Q: What chemical problem does this site on the flagellar biosynthesis protein FlgN, from Piscirickettsiaceae, pose for a nanobody?

A: Its helices mix exposed leucine, isoleucine and methionine with polar, often acidic, side chains. A binder has to cover greasy patches without leaving nearby charges deprived of water and partners. All structures and outcomes here are computed predictions, with no experimental check.

Q: The target is: MIPAVNPKDISHQLDLLLENLTLFETILDQEAIHLHKVDPDSLLALLEKKESVSEEVSNQFQKLSNSLSPNANEPLSLKELLLMESVQSLPKPIIQQLEDANMLATNCYQKNTANGVAVHALSNMNESVLGLLKGQSKSNQTYSASGKATLGKSTTQPLGKA

The starting nanobody is: EVQLVESGGGLVQPGGSLRLSCAASGFIVRYFVLAWFRQAPGKEREGVSGIGVRNGDTYYADSVKGRFTISSDNAKNTVYLQMNSLRPEDTAVYYCARLLITDLPSDFGNALAYWGKGTLVTVSS

Backbone model:
């Protein structure tokens, strides 16, 4: 059975996903800098935005996966979606959007994992200093609860402010 | 891994032209904000020009407006700075940067960034 897909609707969904993946990657890069500098005020300022954008990315991805693979029991990954013959029949600009989204999502996953490892290491080593971060403790830390971190490699660190 | 490699710097006489290139890897230029900065000896690094490639927004410092043009080639994942009517005060190390922002504000010089190694431009008789 060939799924009925509207290319304009898929392109619109991908535009929204790409916008939020770009924002999420940017937030993760900012987070990495502030972790390196151990800047707790800046980290706290990012926390709510990071959680909100992460949730929106997840929702948009689930909607996209459901649109492209309605018969799947679980949402397919962007890489898995790109392997589908029906998806490869879509207009080339949409395939390019999917490829770009896959690259951005992969970068976000790797960066979020690396940042989660850094947060955990910092909390364990400097708990007295970090205890002042908005009253954070192991029971209160959003990074450790939300991280579900797997070990990953971080990119080259930014040089800092322009 | 994010990398920015500048090229195209050199020695040029006043009134001459140079085109700087910034080849990017580890990210897709089209979705991010890139900029050129410069640092003359003994001076602070200053913003020269920026581009939000997705939305086409551009910025130029007042000192370079009308003389410099920022552009991108998404197929080559590269950003360019065309510098015309060069003056001795344009002498500096020019740096390509990927700014850690999603929109290009007029005060982008305070943004955190990934930086290239820089390319030297010398404007001298």

Numbering is sequential along each chain. What happens with leucine in place of Ile28, histidine in place of Phe32 and methionine in place of Thr102 in the nanobody?

A: In CDR1, Ile28 rests on the target's Asp100 and Met103, and Phe32 on its Thr22 and Leu104. In CDR3, Thr102 touches its Leu23 and Thr26. The set is expected to help and becomes the incumbent, the best design so far. The pose shifts: Leu28 keeps the same partners, His32 hydrogen-bonds to the target's Glu25, and Met102 lies against its Thr22 and Leu23. Matching polar with polar and greasy with greasy may explain the gain, though no single substitution can be credited.

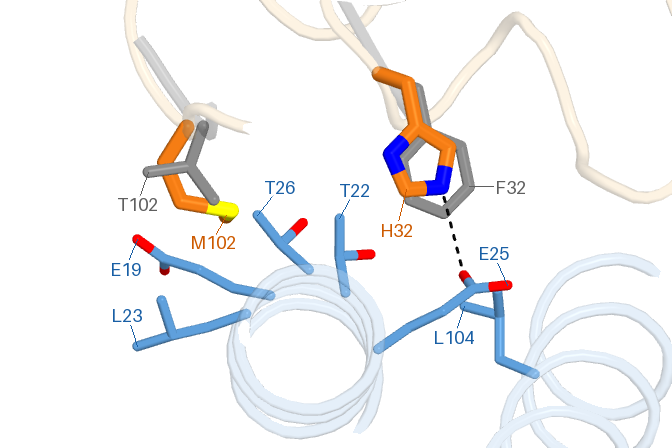
Histidine at 32 and methionine at 102 near the target's Thr22, Leu23 and Glu25, with old side chains gray, new ones orange and target residues blue. Only one of the repeated predictions is pictured each time, with dashes for its possible hydrogen bonds; the text goes by what most predictions agree on, which may be fewer bonds.

Q: And tyrosine in place of Arg98?

A: This CDR3 arginine forms a salt bridge with the target's Asp29, while lying near its like-charged Lys111. The substitution is expected to hurt badly. No reliable pose emerges, perhaps because this design depends on that bridge.

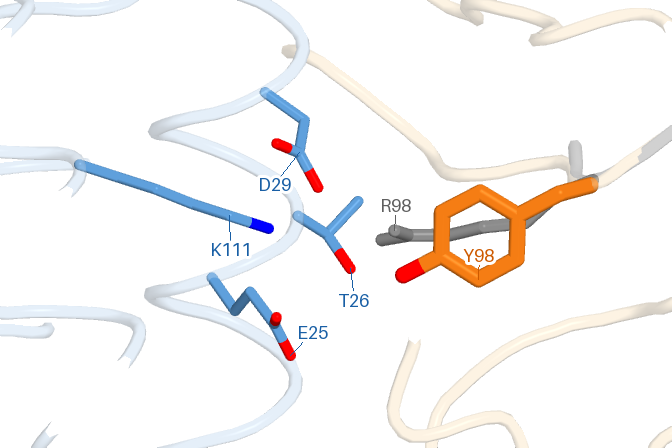
Tyrosine at 98, overlaid on the earlier pose, near the target's Asp29 and Lys111.

Q: What about glutamine in place of Met102?

A: Met102 covers the target's Thr22 and Leu23. Glutamine is expected to hurt. It still touches Leu23 and hydrogen-bonds to the target backbone at Glu19 and Leu23, but those bonds probably fail to repay the loss of a nonpolar cover.

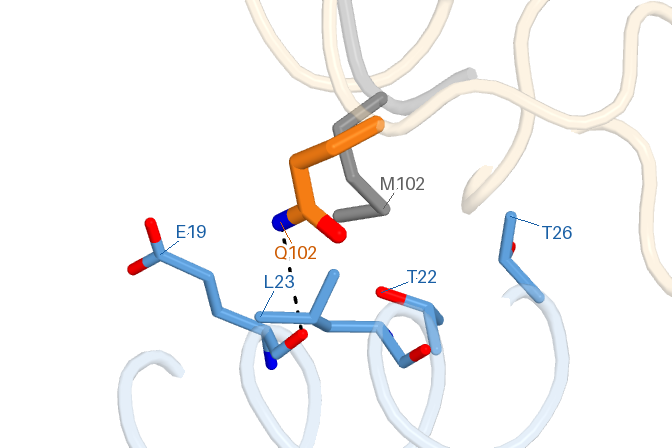
Glutamine at 102 beside the target's Glu19, Thr22 and Leu23.

Q: How does glutamate in place of Asp103 fare?

A: This CDR3 aspartate has no lasting contact with the target. Lengthening it is expected to help, and Glu103 joins the incumbent. It finds no steady partner either, so contacts leave the gain unexplained.

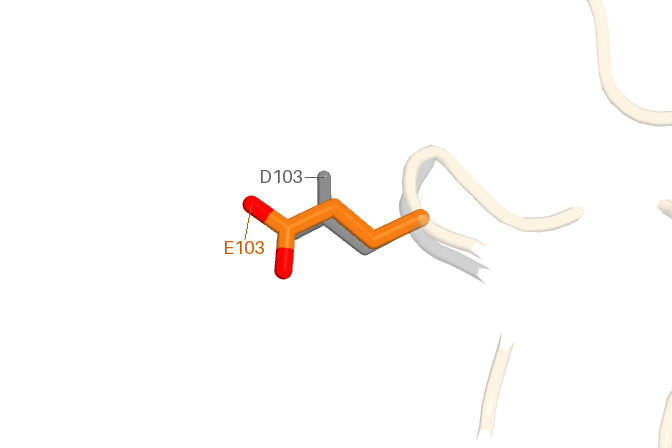
Glutamate at 103, with no target residue close enough to draw.

Q: Take asparagine in place of Phe27, phenylalanine in place of Leu112 and histidine in place of Tyr114.

A: Phe27 in CDR1 grazes the target's Glu25 and Asn107. In CDR3, Leu112 nestles against its Gln30, Ile33 and His34, and Tyr114 leans on its Asp29. Together the substitutions are expected to hurt severely, and the placement becomes uncertain. A rigid ring may fit poorly where leucine sits, but any of the three could be responsible.

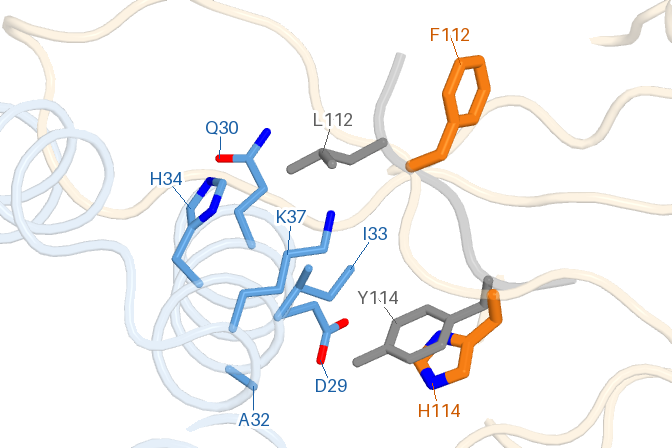
Phenylalanine at 112 and histidine at 114, overlaid on the earlier pose, near the target's Asp29, Gln30, Ile33 and His34.

Q: What about glycine in place of Val53 with tyrosine in place of Arg98?

A: Val53 in CDR2 makes no steady target contact, and Arg98 still pairs with the target's Asp29. This combination is expected to help and becomes the incumbent. Gly53 also lacks a steady partner, while Tyr98 lies against Asp29 and hydrogen-bonds to it. As the pose shifts, His32 settles onto the target's Thr22 and Glu25, Leu28 leaves its Asp100, and the binder's Arg54 lets go of its Asp15.

The same tyrosine fares badly in the earlier design, which lacks both Gly53 and Glu103, so context matters. Glycine may give the loops freedom to accommodate the ring.

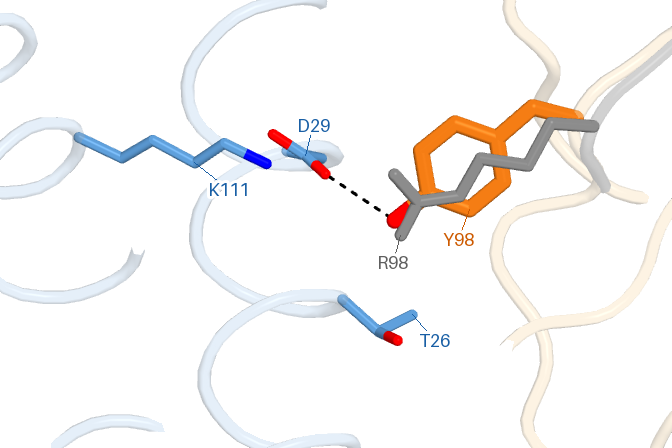
Tyrosine at 98 with the target's Thr26, Asp29 and Lys111.

Q: And threonine in place of Met102 with lysine in place of Tyr114?

A: Met102 lies on the target's Thr22 and Leu23. Tyr114 spans its Asp29 and Ile33 and hydrogen-bonds to the Asp29 backbone. The pair is expected to hurt. In a shifted pose, Thr102 keeps only Leu23 and Lys114 only Ile33. Reduced coverage is a plausible cause, and lysine gains no salt bridge to compensate.

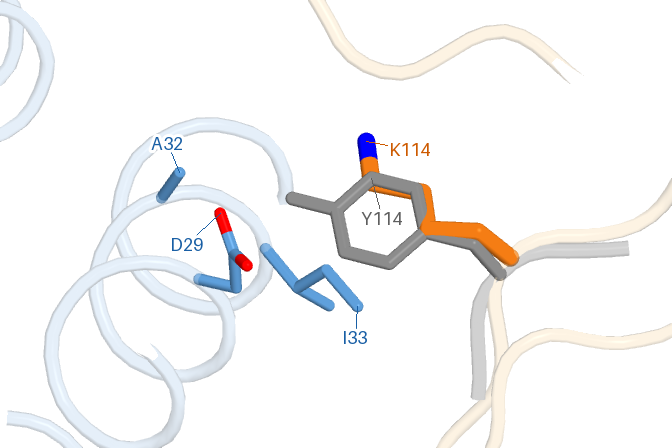
Lysine at 114 near the target's Asp29, Ala32 and Ile33.

Q: What does lysine in place of Leu28 do?

A: Leu28 now sits on the target's Met103 and Leu104. Lysine is expected to hurt greatly, leaving no dependable pose. This greasy patch probably offers little to a charged group drawn out of water.

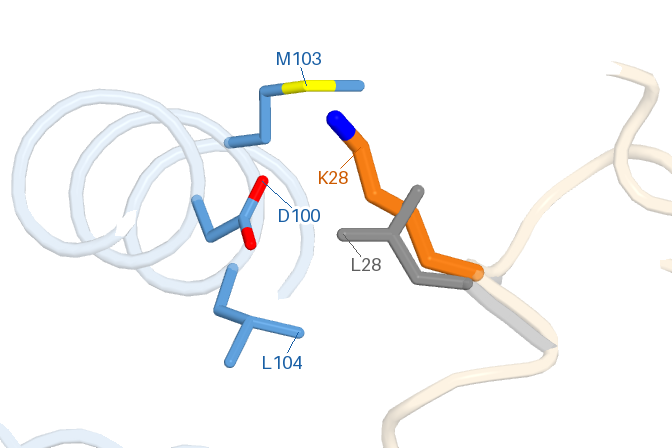
Lysine at 28, overlaid on the earlier pose, near the target's Asp100, Met103 and Leu104.

Q: Consider isoleucine in place of Leu28 with arginine in place of Tyr98.

A: Leu28 covers that same patch, and Tyr98 touches and hydrogen-bonds to the target's Asp29. Restoring both starting residues is expected to hurt a great deal. Ile28 keeps leucine's partners and Arg98 regains its salt bridge, but it again sits near the target's Lys111, and His32 loses the target's Thr22. Repulsion and looser packing may contribute, though the substitutions cannot be separated.

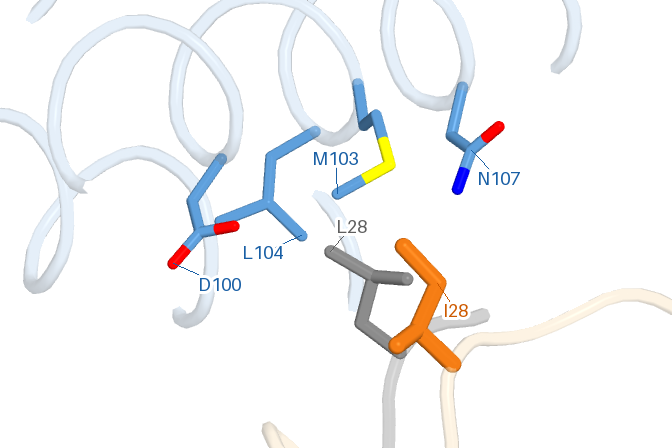
Isoleucine at 28 beside the target's Met103 and Leu104.

Q: How about serine in place of His32?

A: His32 presses against the target's Thr22 and Glu25 and hydrogen-bonds to the latter. Serine is expected to hurt heavily, and the complex has no trustworthy arrangement. It can form hydrogen bonds too, but is probably too short to reach the acid and fill the ring's space.

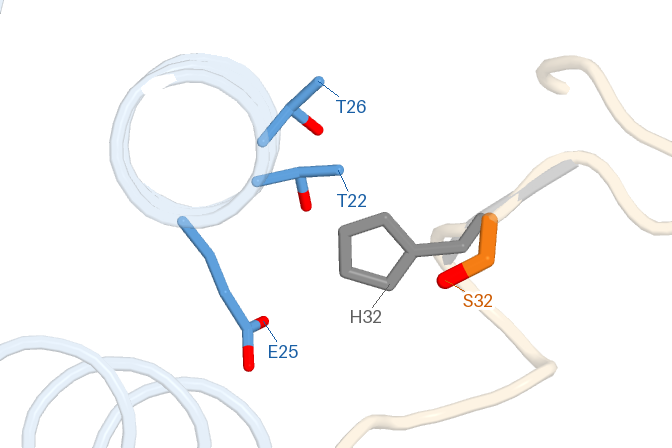
Serine at 32, overlaid on the earlier pose, near the target's Thr22 and Glu25.

Q: What comes of aspartate in place of Tyr31 and tyrosine in place of Leu100?

A: Tyr31 in CDR1 touches the target's Leu18, Thr22, Asp100 and Leu104, hydrogen-bonding to Asp100. The binder's Leu100 in CDR3 lies on the target's Asp29 and Gln30, with its backbone bonded to Gln30. These substitutions are expected to hurt sharply, and no clear pose remains. Aspartate would bring acid against acid and tyrosine might crowd the helix, so either could be at fault.

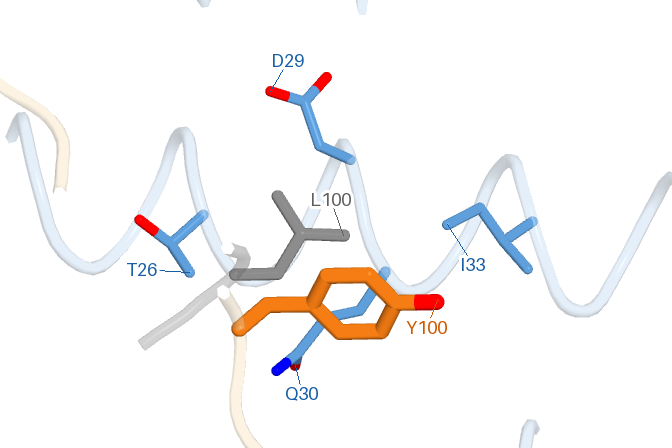
Tyrosine at 100, overlaid on the earlier pose, near the target's Asp29, Gln30 and Ile33.

Q: And arginine in place of Phe27, leucine in place of Tyr31 and asparagine in place of Tyr98?

A: Phe27 only brushes the target's Glu25, Asn107 and Lys111, while Tyr31 and Tyr98 bond to its Asp100 and Asp29 respectively. The trio is expected to hurt badly, with the docking left unresolved. Leucine lacks a hydroxyl and asparagine lacks tyrosine's reach, which may matter, although Arg27 could also contribute.

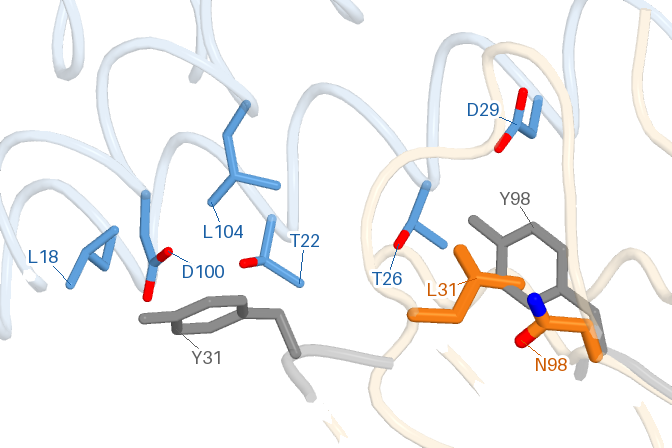
Leucine at 31 and asparagine at 98, overlaid on the earlier pose, near the target's Asp29, Asp100 and Leu104.

Q: What about asparagine in place of Tyr31, glutamate in place of Leu100 and glutamine in place of Tyr114?

A: Tyr31 reaches from the target's Leu18 to its Leu104, Leu100 covers its Asp29 and Gln30, and Tyr114 its Asp29 and Ile33. This design is expected to hurt severely and yields no credible pose. Likely reasons are the lost nonpolar surface and a new acid beside Asp29, though their shares are unknown.

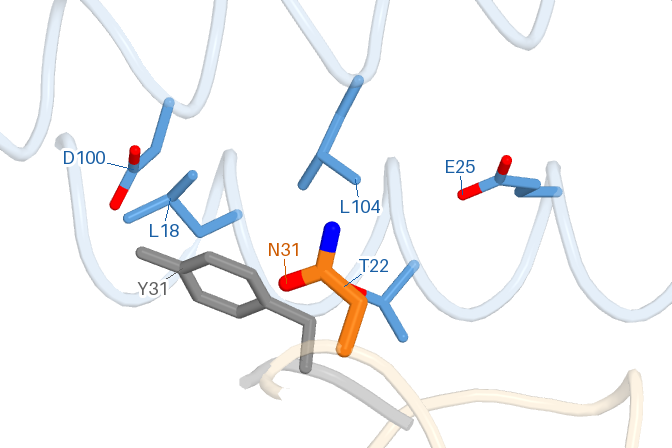
Asparagine at 31, overlaid on the earlier pose, near the target's Leu18, Asp100 and Leu104.

Q: How does proline in place of Ser106 fare?

A: This CDR3 serine has no steady target partner. Proline is expected to make little difference, so the incumbent stays. The pose shifts, but proline forms no lasting contact, and the loop apparently tolerates its stiffness.

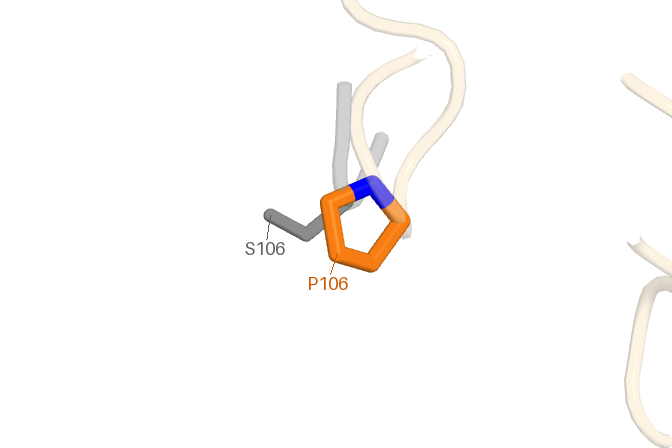
Proline at 106, with no target residue close enough to draw.

Q: And asparagine in place of Asp57?

A: Asp57 in CDR2 also lacks a steady partner. Removing its charge is expected neither to help nor to hurt, and is not kept. Asn57 makes no lasting contact, while a shifted pose restores the bridge from the binder's Arg54 to the target's Asp15. That bridge seems to add little.

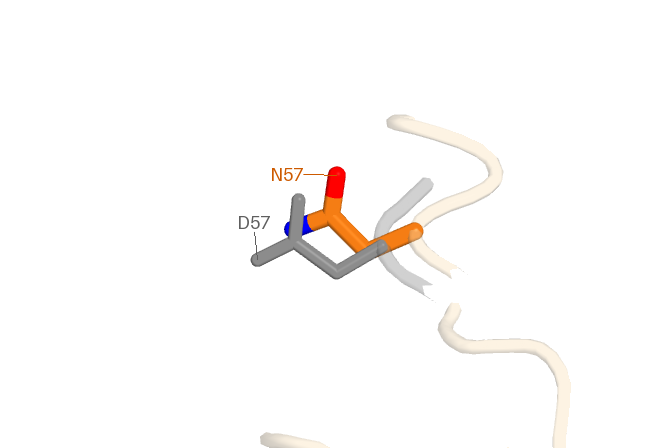
Asparagine at 57, with no target residue close enough to draw.

Q: What happens with glutamate in place of Tyr98 and methionine in place of Tyr114?

A: Both tyrosines touch and hydrogen-bond to the target's Asp29, and Tyr114 also covers its Ile33. Replacing them is expected to hurt greatly. The pose shifts, Glu98 sits near the like-charged Asp29, and Met114 merely skims Ile33. Repulsion and lost packing probably combine.

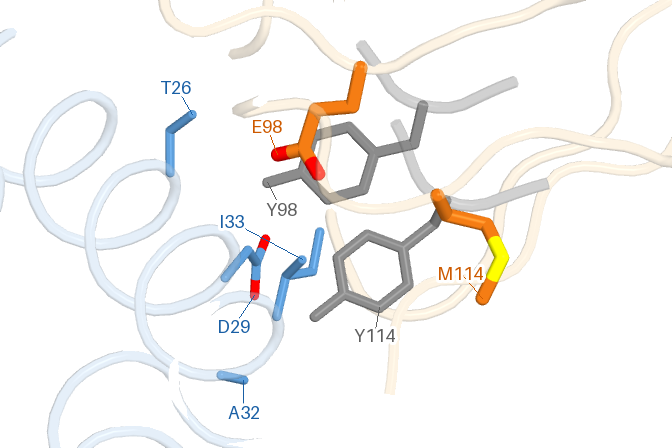
Glutamate at 98 and methionine at 114 near the target's Asp29 and Ile33.

Q: Which design is best overall?

A: The incumbent carrying Leu28, His32, Gly53, Tyr98, Met102 and Glu103. It is predicted to be far better than the start, with a confidently modelled interface.

Its sequence is: EVQLVESGGGLVQPGGSLRLSCAASGFLVRYHVLAWFRQAPGKEREGVSGIGGRNGDTYYADSVKGRFTISSDNAKNTVYLQMNSLRPEDTAVYYCAYLLIMELPSDFGNALAYWGKGTLVTVSS

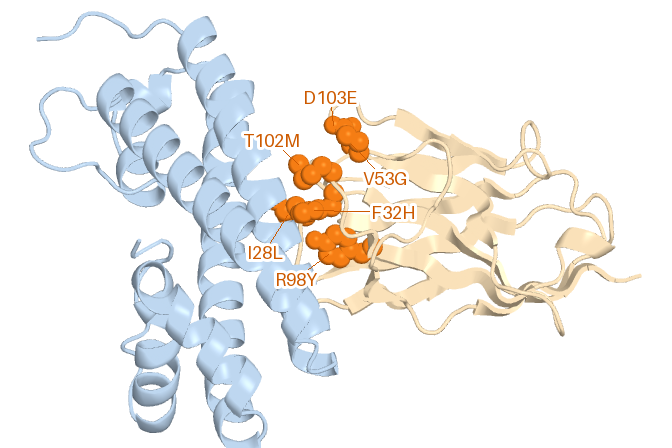
The whole final complex, with the target pale blue, the binder pale orange and side chains that differ from the start as orange spheres.

Q: What does this target want from a binder?

A: The predictions favor nonpolar side chains on its greasy patches: the binder's Leu28 on Met103 and Leu104, and Met102 on Thr22 and Leu23. Leu100 and Leu112 extend that cover from the target's Asp29 to its His34. At the target's acids, they favor rings that both pack and hydrogen-bond: Tyr31 at Asp100, His32 at Glu25, and Tyr98 and Tyr114 at Asp29. Tyr98 is favored only in the design that also has Gly53 and Glu103. Evidence for binder positions 31, 100, 112 and 114 comes solely from combined substitutions.

The predictions argue against lysine at binder position 28, serine at 32 and glutamine at 102, and, less directly, against acids facing the target's Asp29 or Asp100.